# A helical minibinder against a blue copper domain

The target is a blue (type 1) copper domain-containing protein from Alphaproteobacteria.

Target sequence: MNTSTGPHKCAMRGAFLIATAVTLAEPSARADEMVAVVLADKGMESMRMELSTMQIKPGKVTFNVTNTSQSLVHEFVVVKSDKPIESLLYNEDEKEIKEDALEVVNEIEDIEPGKSGTLTVNLEPGSYILLCNKAGHFKAGMVSHLTVIE

Starting binder: ETLLEYFRRKYEEALRKIAKQTARIIARAGGRSRSEVITEIREARQRIMRKLRKKLREKAAAA

Every structure and binding effect here is a computational prediction, not an experimental measurement.

## Charged side chains on both helices

The first candidate was R16V/R50H/K51R. The binder's R16, on helix 1, formed a salt bridge with target D100. On helix 2, R50 paired with target E109, and K51 with target E75, E99 and E107. With these changes introduced, predicted affinity fell. No reliable binding pose emerged, so the starting design remained the current lead.

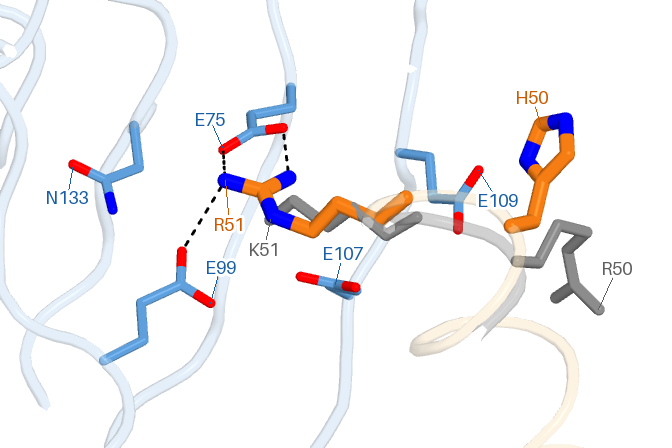
K51R and R50H near target E75, E99, E107 and E109, with old side chains gray, new ones orange and target residues blue. Throughout, dashed lines are the polar contacts of just the one model drawn; the text follows the consensus of the predictions, so the two can differ.

E13Q/K55R changed a glutamate beside target E94 and D100 and a lysine paired with target E96. The bottom line was poorer predicted binding. R55 kept its salt bridge and Q13 only grazed target E96, while binder R24 lost its pairing with target E103. Neither change could be singled out.

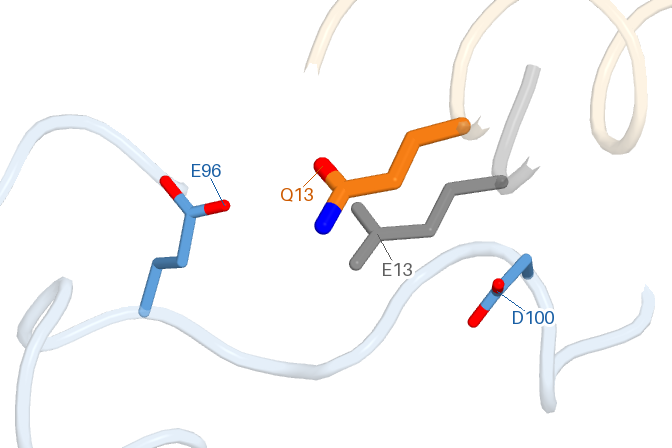
E13Q with target E96 and D100.

K17R replaced a lysine that bridged to target E99 and E107 and rested against D100 and V104. When it was modeled, the complex was essentially unaffected. Arginine kept the same salt bridges, suggesting that either positive side chain served.

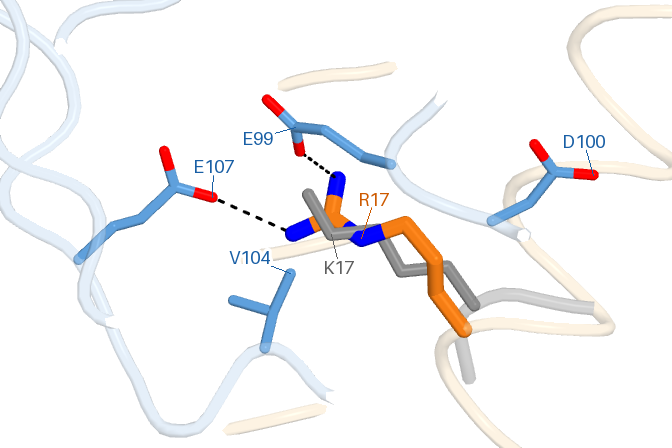
K17R with target E99, D100, V104 and E107.

S35A changed a helix 2 serine with no lasting target contact. Per the model, binding stayed level with the current lead. Alanine was likewise uninvolved.

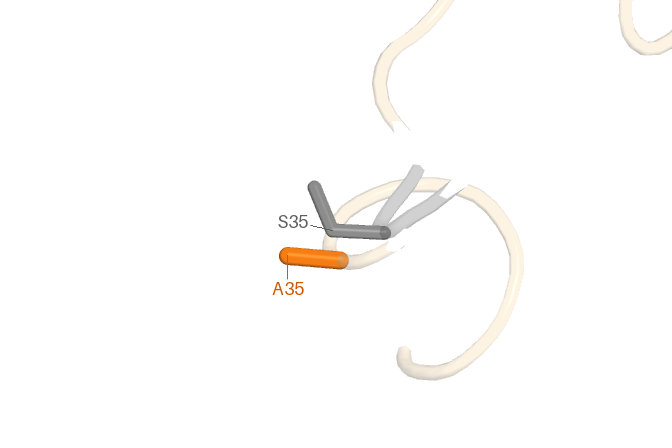
S35A, with no target residue close enough to show.

## Helix 1 along target residues 99 to 107

K17L/Q21L/R24I replaced that same K17, a glutamine hydrogen-bonded to the backbone of target V104, and an arginine paired with target E103 and E124 but near positive K80. Predicted affinity held steady. L17 lay against target E99 and V104, L21 against V105, and I24 against E103. Nonpolar contact may have offset the lost polar bonds.

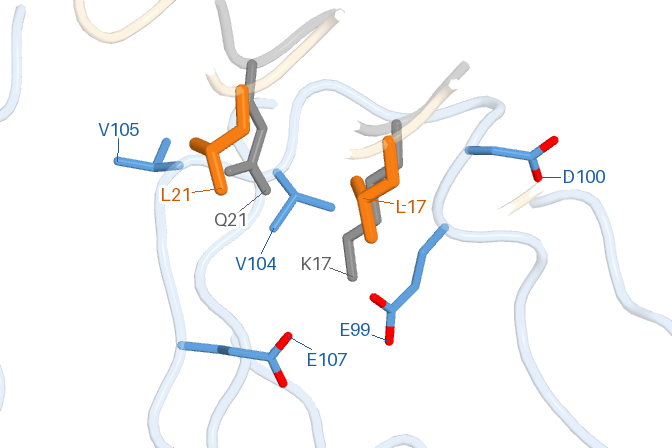
K17L and Q21L with target E99, D100, V104, V105 and E107.

## Helix 2 and the loop at E109 and D110

K54Y removed a lysine that paired with target D110, close to the like-charged K134. The predicted result was poorer binding. Tyrosine touched D110 but lacked the charge for a salt bridge, which probably mattered more than any relief from repulsion.

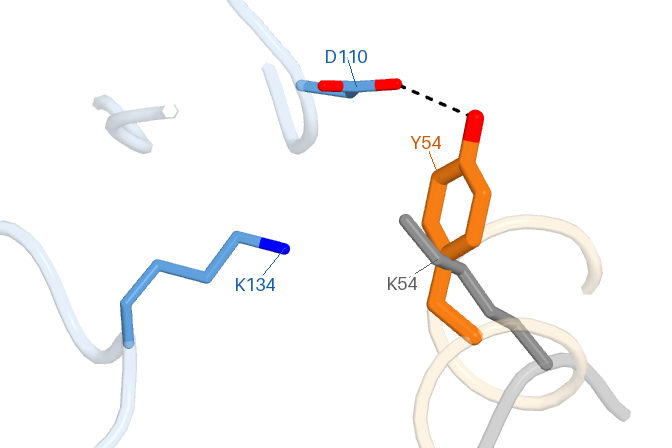
K54Y with target D110 and K134.

I38E altered a helix 2 position with no steady reach to the target. The modeled complex was about as stable as before. The glutamate found no partner either.

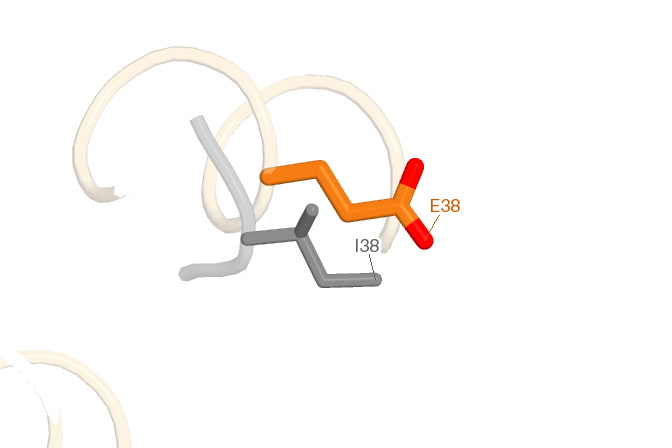
I38E, with no target residue within drawing range.

R50Y replaced the arginine paired with target E109. In the model, binding moved downward. The ring rested against E109, but simple contact apparently could not replace opposite charge.

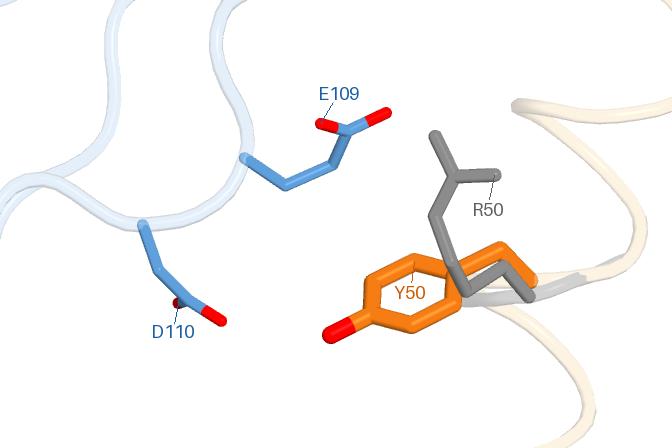
R50Y with target E109 and D110.

E13F/R50E changed the glutamate near target E94 and D100 along with that same arginine. Predicted affinity fell sharply, and no dependable pose remained. A negative charge facing target E109 was a plausible cause, though F13 could have contributed.

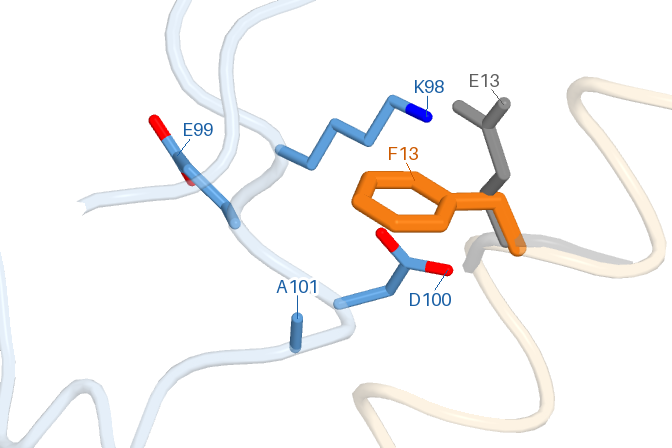
E13F, laid onto the current lead's pose, with target K98, E99, D100 and A101.

## Positions 17 and 24 and their neighbors

K17R/R24L/T39E changed the lysine bridging target E99 and E107, the arginine among target E103, E124 and K80, and a helix 2 threonine away from the target. The upshot was improved predicted binding, and this became the current lead. R17 kept its bridges, L24 lay against target E103, and E39 made no steady contact. Binder K51 also settled against target E107 and E109. Removing positive charge near K80 may have helped, but no change could be credited alone.

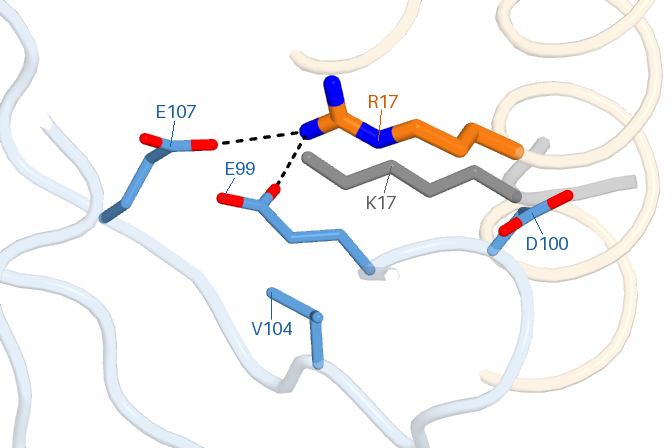
K17R beside target E99, D100, V104 and E107.

R16L/R17Q/R47H replaced the partners of target D100 and E99, plus a helix 2 arginine that hydrogen-bonded to target N106 and paired with E107. The modeled complex was greatly destabilized, with no trustworthy pose. Stripping this much positive charge opposite an acidic surface was the likely reason.

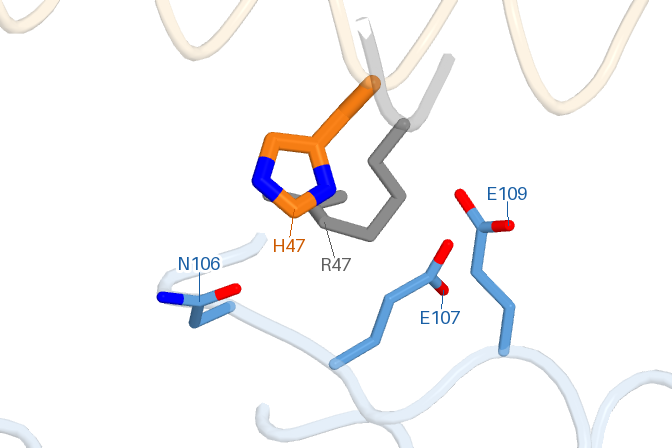
R47H with target N106, E107 and E109.

R17K/L24N/K55E altered the arginine bridging target E99 and E107, the leucine against target E103, and the lysine paired with target E96. Computed binding dropped below the current lead's. K17 bridged only to E99, N24 still touched E103, and E55 faced E96 with like charge. That repulsion was a reasonable suspect, though untested alone.

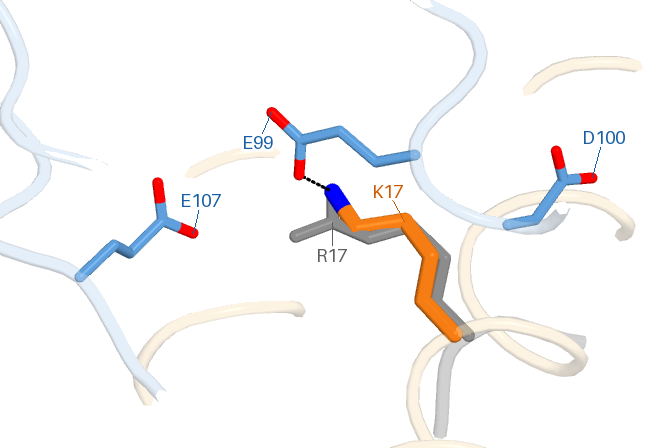
R17K with target E99, D100 and E107.

L24F enlarged the side chain resting against target E103. Predicted affinity rose, making this the current lead. The ring stayed against E103, while binder Q21 gained a hydrogen bond to the backbone of target L102, and binder R28 paired with E103. The broader side chain may have seated helix 1 more favorably.

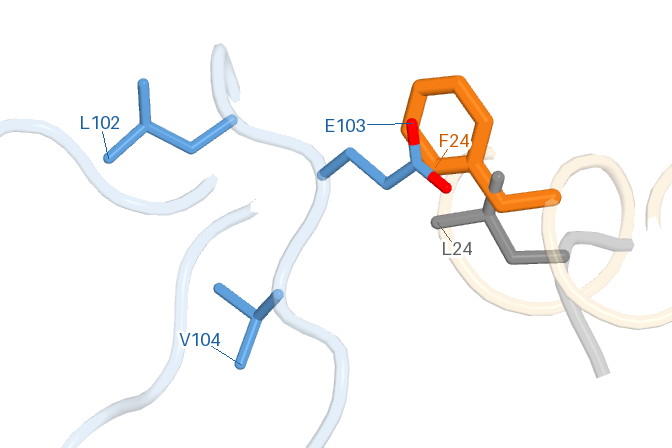
L24F with target L102, E103 and V104.

E13D shortened the acidic side chain near target E94. The prediction was no real change in binding. D13 sat near target D100 instead, apparently exchanging one repulsion for another.

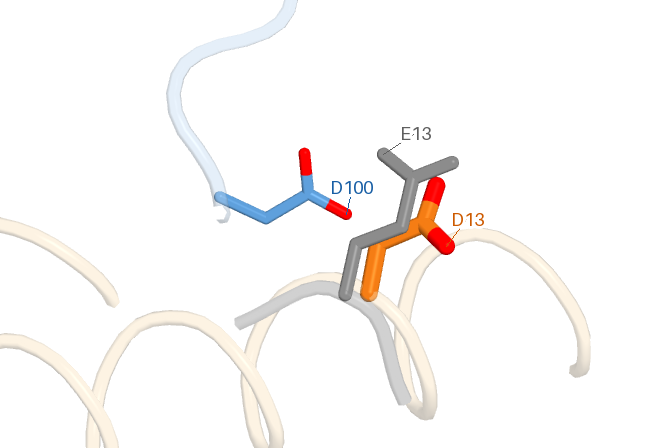
E13D with target D100.

## The E103 strand and the E109 loop

Q21K/F24R/K54R changed the glutamine bonded to the backbone of target L102 and V104, the ring against target E103, and the lysine paired with target D110. When this was modeled, the complex was strongly destabilized. K21 bonded to the backbone of target V105 instead, R24 paired with E103, and R54 kept its bridge. Binder R28 now lay near target K80. Losing the Q21 and F24 arrangement may have outweighed the added charge.

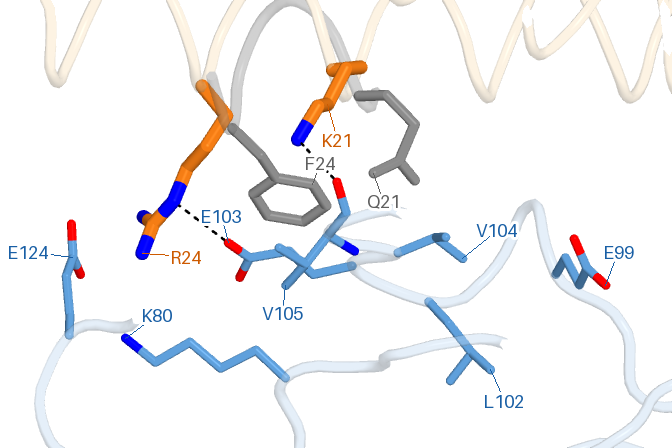
Q21K and F24R with target K80, L102, E103, V104, V105 and E124.

R50S shortened the partner of target E109. Per the model, binding declined. Serine hydrogen-bonded to E109, but the salt bridge was gone, as was binder R28's pairing with target E103. As with tyrosine, a neutral contact seemed insufficient.

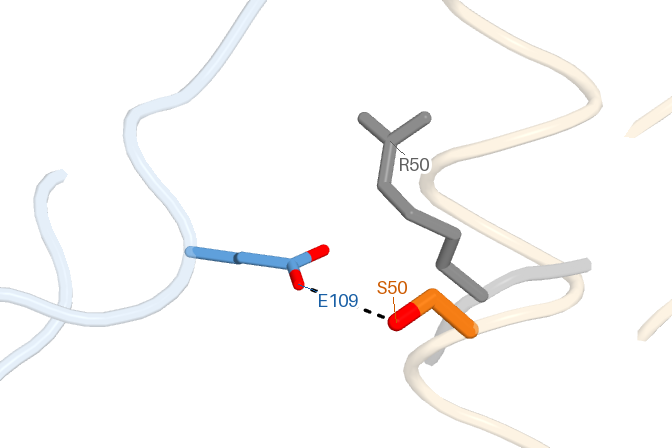
R50S with target E109.

Y6H/R47D/K54Y replaced a helix 1 tyrosine that brushed target E94, the arginine against target N106, E107 and E109, and the partner of target D110. Predicted affinity fell steeply, leaving no credible pose. K54Y had already been unfavorable alone, and an aspartate among glutamates probably added repulsion.

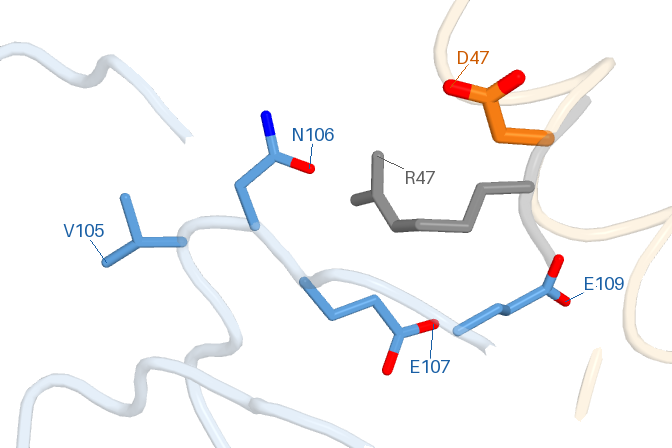
R47D with target V105, N106, E107 and E109.

K20L/A27R changed a lysine that only skimmed target D100 and A101 and a helix 1 alanine with no steady contact. The bottom line was improved predicted binding, and this became the current lead. L20 nestled against target A101 and L102, while R27 bridged to target E103 and E124 despite nearby K80. Both looked chemically well matched, but their contributions were not separated.

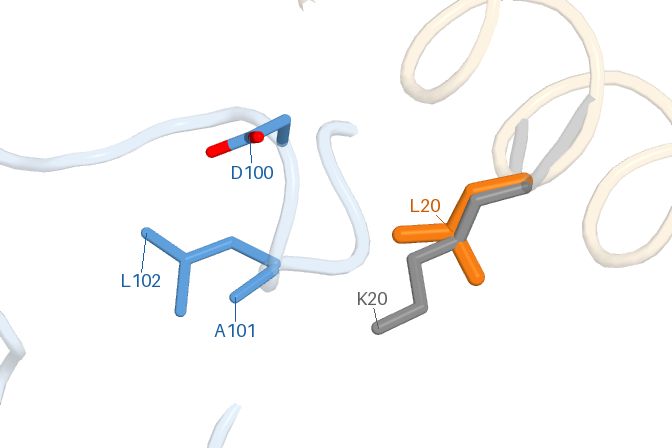
K20L with target D100, A101 and L102.

## What the target wants

The best design carried K17R/K20L/R24F/A27R/T39E and was predicted to bind far better than the start, with a confidently modeled interface.

Final binder: ETLLEYFRRKYEEALRRIALQTAFIIRRAGGRSRSEVIEEIREARQRIMRKLRKKLREKAAAA

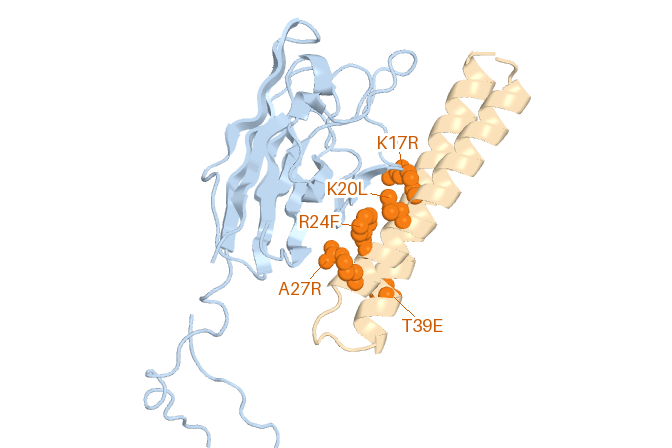
The final complex, with the target pale blue, the binder pale orange and the changed side chains as orange spheres.

The predictions favor positive side chains across this acidic surface. On binder helix 2, R47, R50, K51, K54 and K55 cover target E107, E109, E75, D110 and E96, with the clearest single-change evidence at positions 50 and 54. On helix 1, R9, K10, R16 and R17 meet target E94, E96, D100 and E99, while R27 and R28 reach E103.

Between those helix 1 groups, the predictions favor uncharged side chains: leucine at 20 against target A101 and L102, glutamine at 21 for backbone hydrogen bonds, and phenylalanine at 24 against target E103. Only the phenylalanine's benefit was shown in isolation.

They argue against neutral replacements at binder positions 50 and 54 and, from combined changes only, against acids at 47, 50 or 55. The changes tried at 35 and 38, away from the target, made little predicted difference.